# Side-chain changes in a nanobody against a plant UBC domain

The starting design is a 124-residue nanobody that the modelling cannot place on its target with any confidence. That target is a UBC core domain-containing protein from a flowering plant (Magnoliopsida), and its sequence here may be just one domain. All the structures and shifts in binding described here are computed, and none is measured.

Target: MAGRIARLRLAEERRLWRMDHPHGFVAKPETAPDGSVNLMVWHCFIPGKPASDWEGGYYPMTIHFSENYPFMPPKCKFPQGFFHPNVYPSGKVCLQSLFNQGHGWSPTITVKEILIAIPYLLDWPSPNYKAQTDSYNMYIQDNAEYRRRVRQQAEQYPAFF

Starting nanobody: EVQLLESGGGEVQPGGSLRLSCAASGFTLSDNGMMWYRQAPGKQREWVSYINTKGSTNYAESVKGRFTISRDNAKNTLYLQMSSLRAEDTAVYYCAKVDESKIYRVFTDESFVWGQGTLVTVKP

Numbering runs sequentially along each chain and follows no antibody scheme. Each step makes one change to the reference, meaning the best design so far.

## Tyr50→Val

The predicted interaction with the target suffers with Tyr50→Val, in the binder's CDR2. Neither version has a reliable placement, so there are no contacts to explain the loss. The starting design remains the reference.

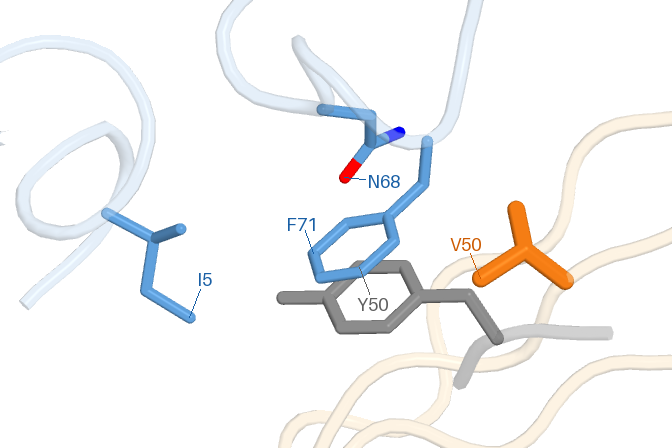
Tyr50→Val near target Ile5, Asn68 and Phe71, with the old side chain in gray, the new one in orange and the target's residues in blue. Each close-up shows one of several predicted models, with close polar atoms joined by dashes; only those that persist from model to model count as bonds in the text.

## Glu100→Leu

Binding after Glu100→Leu, in CDR3, is predicted to be stronger. The nanobody now settles into a definite position, with the leucine against Arg4 in a target helix. It may be using the aliphatic stretch of the arginine, but without a trustworthy earlier structure the cause of the gain is unclear. This variant becomes the reference.

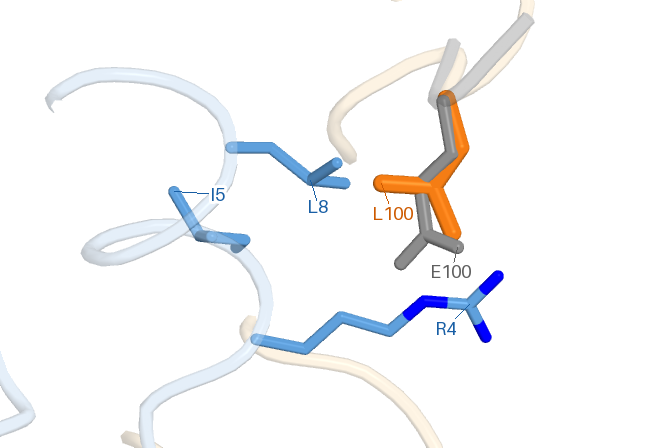
Glu100→Leu beside target Arg4, Ile5 and Leu8.

## Val98→Leu

With Val98→Leu, the binder is expected to grip the target better. Both side chains at this CDR3 position rest on the target's helical Ile5, and leucine's extra carbon plausibly makes a snugger fit. A salt bridge also appears between binder Lys54 and target Glu67. Leu98 is carried forward.

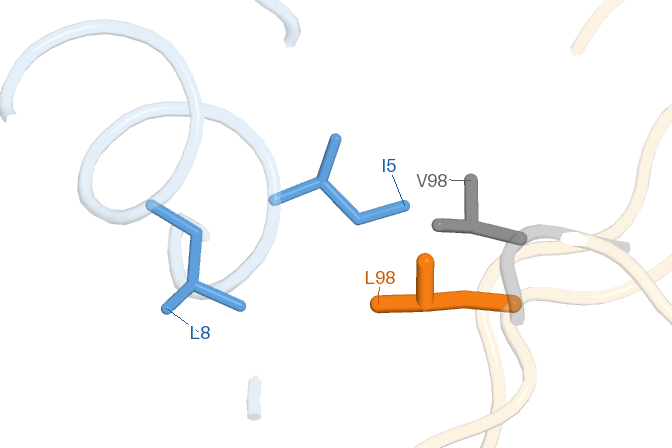
Val98→Leu beside target Ile5 and Leu8.

## Ser56→Leu

The modelled interaction suffers badly with Ser56→Leu. In the reference, this CDR2 serine hydrogen-bonds to Asn68 in a target loop, while the variant has no dependable placement. Leucine cannot make that bond and adds nonpolar bulk beside an amide, either of which could be responsible. Ser56 stays.

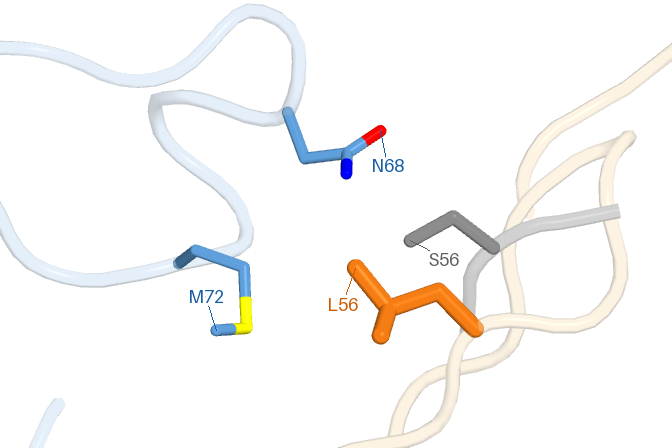
Ser56→Leu with target Asn68 and Met72.

## Asn58→Gly

Predicted binding is far weaker after Asn58→Gly. The CDR2 asparagine hydrogen-bonds to target Asn68 and lies against it, as well as against target Phe71 and Met72. Glycine removes the side chain and may loosen the backbone, which probably explains why the nanobody no longer docks convincingly. The reference keeps Asn58.

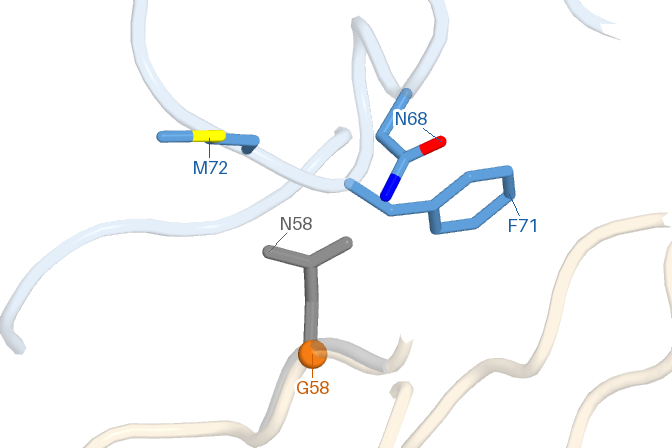
Asn58→Gly, with the variant laid onto the earlier design's pose, near target Asn68, Phe71 and Met72.

## Val106→Leu

With Val106→Leu, the computed grip is much better. The CDR3 valine only grazes target Glu12, whereas leucine reaches target Leu16, a turn further along the helix. Elsewhere, binder Tyr104 comes against target Glu12, and binder Phe107 against target Phe71. The longer side chain seems to find a hydrophobic partner and help seat the surrounding loop. This is the new reference.

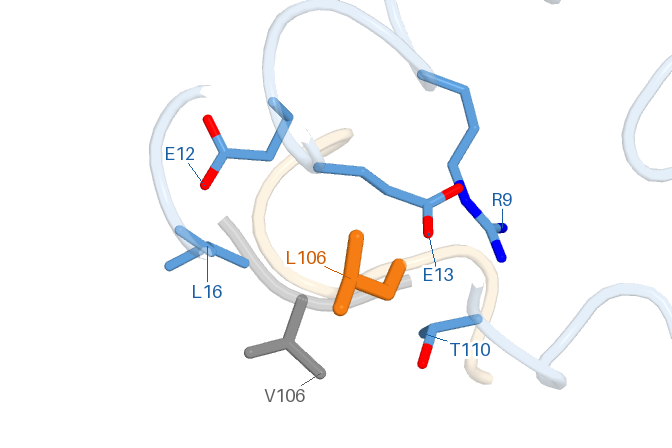
Val106→Leu, with the old binder laid onto the new pose, among target Arg9, Glu12, Glu13, Leu16 and Thr110.

## Met35→Ser

The predicted interaction is essentially unaffected by Met35→Ser, in CDR1. Methionine leans on target Phe71, which serine hardly reaches, and binder Tyr50 also loses its contact with target Ile5. In exchange, binder Asn58 picks up target Met72, and binder Ile103 and Leu106 meet target Arg9. These shifts may roughly cancel, and the reference retains Met35.

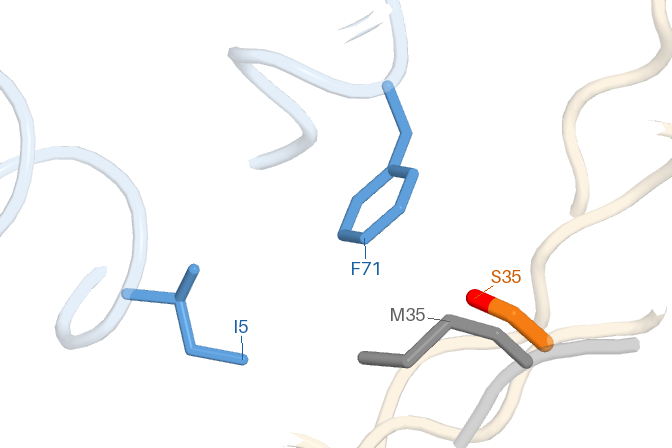
Met35→Ser near target Ile5 and Phe71.

## Tyr50→Gly

Binding after Tyr50→Gly is computed to be much weaker. In the current reference, the tyrosine spans two parts of the target, touching Ile5 on the helix and Asn68 and Phe71 on the loop. The glycine variant cannot be placed reliably, presumably because nothing fills the space left by the ring. The earlier loss with valine fits that reading, and Tyr50 stays.

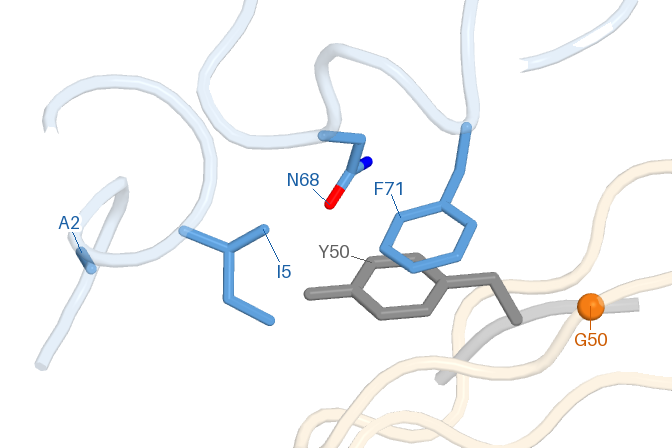
Tyr50→Gly with target Ala2, Ile5, Asn68 and Phe71.

## Gly33→Tyr

With Gly33→Tyr, the nanobody is predicted to hold the target far less well. This CDR1 glycine just brushes target Ile5, and with tyrosine there is no well-defined complex. The likely trouble is a lack of room for a large ring where binder Tyr50 and Leu98 already close around that isoleucine. Gly33 is retained.

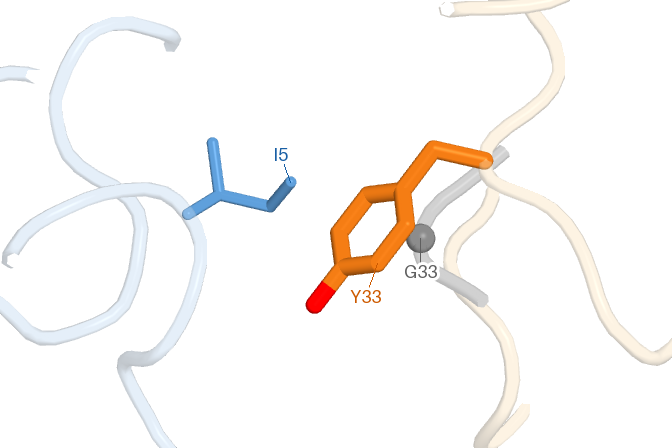
Gly33→Tyr beside target Ile5.

## Phe112→Met

The computed interaction suffers heavily with Phe112→Met. This CDR3 phenylalanine makes only glancing contact with target Phe71, and methionine makes no consistent contact at all. So small a difference does not explain the size of the loss, though the ring may support the shape of CDR3 from within the nanobody. The change is dropped.

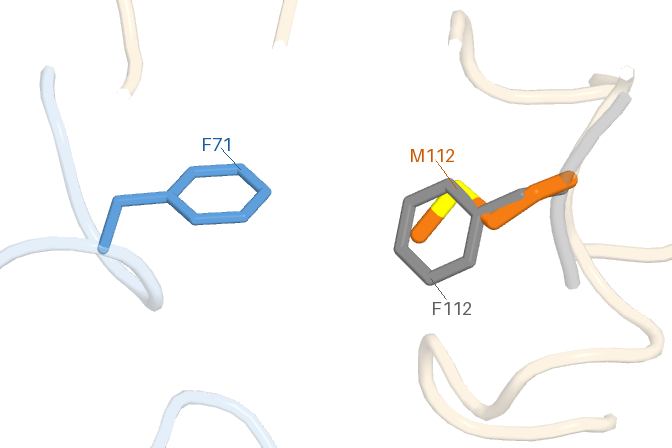
Phe112→Met near target Phe71.

## Ser56→Thr

Modelled binding is weaker after Ser56→Thr. Threonine keeps a hydroxyl, yet the serine's hydrogen bond to target Asn68 gives way to a marginal touch. The added methyl may turn the hydroxyl away from its partner. Together with the leucine result, this suggests that both size and hydrogen-bond geometry matter here, and serine stays.

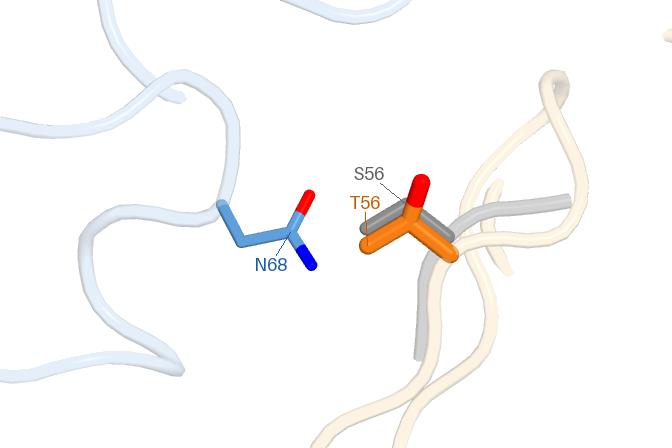
Ser56→Thr beside target Asn68.

## Leu100→Glu

With Leu100→Glu, which restores the starting residue, the predicted grip improves. In the current reference, leucine only skims target Arg4 and Leu8. Glutamate lies against both and forms a salt bridge with the arginine, although binder Tyr104 loses its contact with target Glu12.

The opposite change was favored earlier, before Leu98 and Leu106 were present. One reading is that CDR3 now sits where the charge pair can form, so the value of glutamate depends on its surroundings. Glu100 goes into the reference.

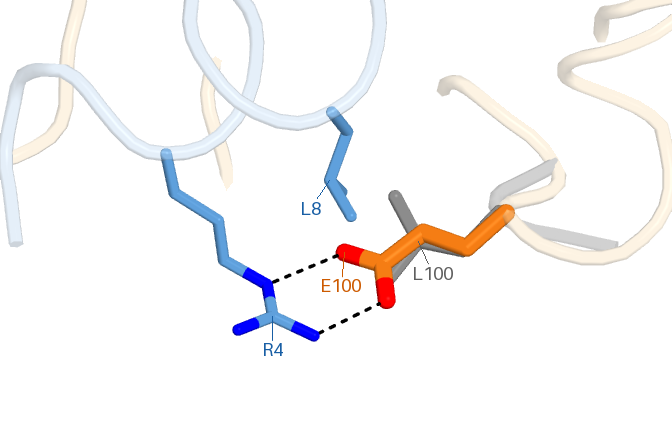
Leu100→Glu with target Arg4 and Leu8.

## Ile103→Met

The interaction is predicted to suffer with Ile103→Met. The CDR3 isoleucine sits across Leu8 and Glu12 of the target helix, while methionine keeps only a faint contact with Glu12. Binder Glu100 also comes away from target Leu8. A stiff, branched side chain probably fills this spot better than a flexible one, and Ile103 is kept.

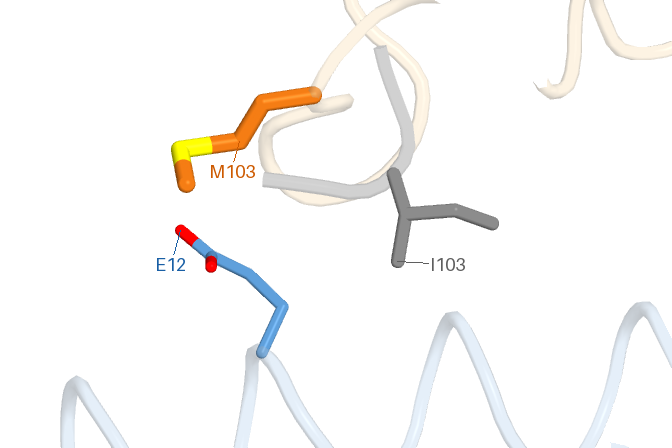
Ile103→Met, with the old binder laid onto the new pose, beside target Glu12.

## Met35→Phe

Expected binding is far weaker after Met35→Phe. Methionine rests against target Phe71, but the phenylalanine variant finds no convincing position on the target. Since the smaller serine was tolerated, the likelier cause is crowding by a rigid ring, more than the loss of methionine's contact. The reference is unchanged.

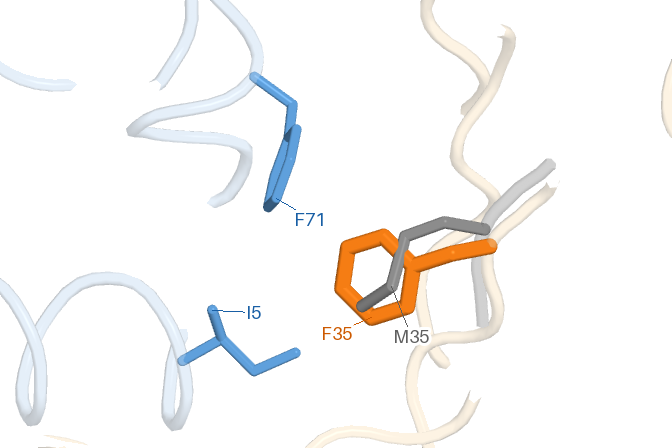
Met35→Phe near target Ile5 and Phe71.

## Leu98→Phe

With Leu98→Phe, the modelled grip is much worse. Phenylalanine keeps leucine's contact with target Ile5 and adds one with target Leu8, so the contacts alone do not account for the result. With leucine favored over both valine and phenylalanine, the space seems to suit an intermediate size, and the ring may strain its neighbors. Leu98 stays.

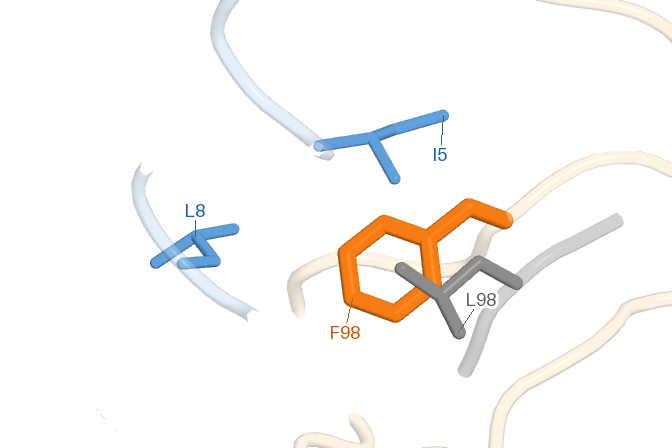
Leu98→Phe beside target Ile5 and Leu8.

## Phe107→Thr

The predicted interaction suffers severely with Phe107→Thr. This CDR3 ring lies between the target's helix and loop, touching Ile5 and Arg9 on one and Pro70 and Phe71 on the other. With threonine, the docking becomes uncertain, probably because a small polar side chain cannot bridge those surfaces. Phe107 is retained.

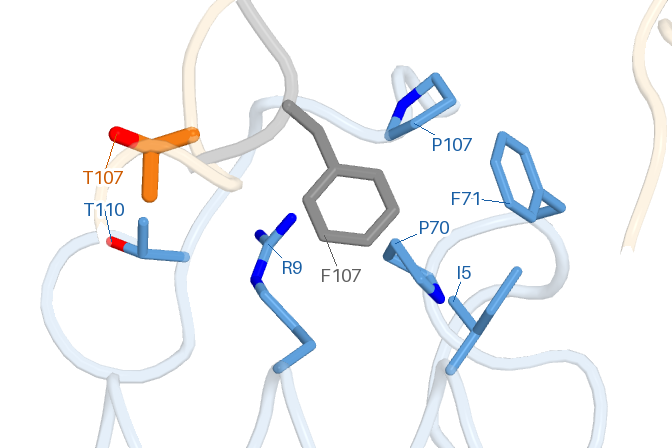
Phe107→Thr, with the variant laid onto the earlier design's pose, among target Ile5, Arg9, Pro70, Phe71, Pro107 and Thr110.

## Phe107→Leu

Binding after Phe107→Leu is predicted to be much weaker. Of the ring's partners on the target, leucine keeps only Pro70, and a new contact between binder Leu106 and target Arg9 evidently does not compensate. Hydrophobicity alone appears insufficient without the reach and flat face of the ring. The reference keeps phenylalanine.

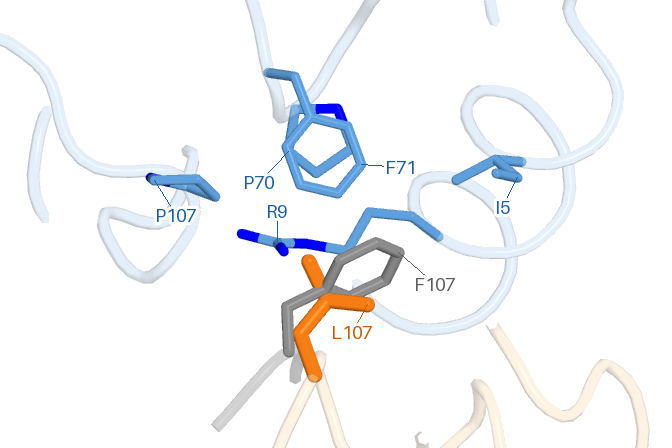
Phe107→Leu among target Ile5, Arg9, Pro70, Phe71 and Pro107.

## The design with Val98→Leu and Val106→Leu

The best design of the series differs from the start by Val98→Leu and Val106→Leu, with position 100 back at glutamate. It is predicted to bind far better than the start, and its interface is modelled with confidence.

Final nanobody: EVQLLESGGGEVQPGGSLRLSCAASGFTLSDNGMMWYRQAPGKQREWVSYINTKGSTNYAESVKGRFTISRDNAKNTLYLQMSSLRAEDTAVYYCAKLDESKIYRLFTDESFVWGQGTLVTVKP

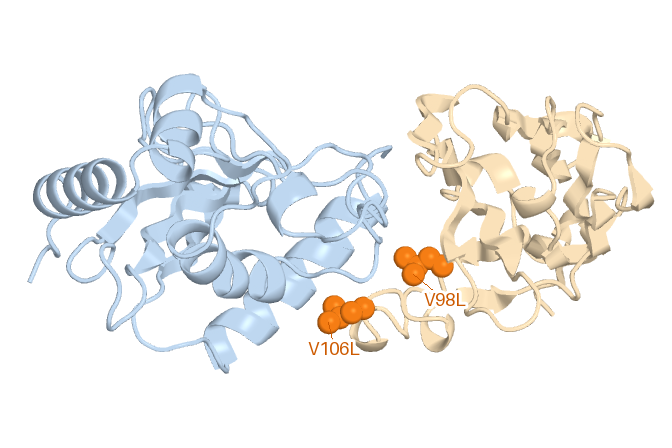
The whole final complex, with the target in pale blue, the binder in pale orange and the side chains that differ from the start as orange spheres.

## What this target wants from a binder

Along the target helix, the predictions favor medium-sized, branched hydrophobic side chains from CDR3: Leu98 on target Ile5, Ile103 on target Leu8 and Glu12, and Leu106 reaching target Leu16. With those in place, they favor glutamate at binder position 100, paired with target Arg4. The binder's Tyr50 and Phe107 each link that helix to the target loop carrying Phe71, and both positions appear to need their aromatic rings.

Around target Asn68, the preference is for compact polar groups, with binder Asn52, Ser56 and Asn58 all hydrogen-bonding to it. Binder Trp47 lies against target Phe71 and Pro107, and binder Thr53 and Lys54 meet target Ala2, though these positions, like Asn52, are untested.

The predictions argue against large rings at binder positions 33, 35 and 98, against enlarging Ser56, and against trimming Tyr50, Asn58 or Phe107. They also favor keeping Ile103 and Phe112 over methionine, even though Phe112 scarcely meets the target.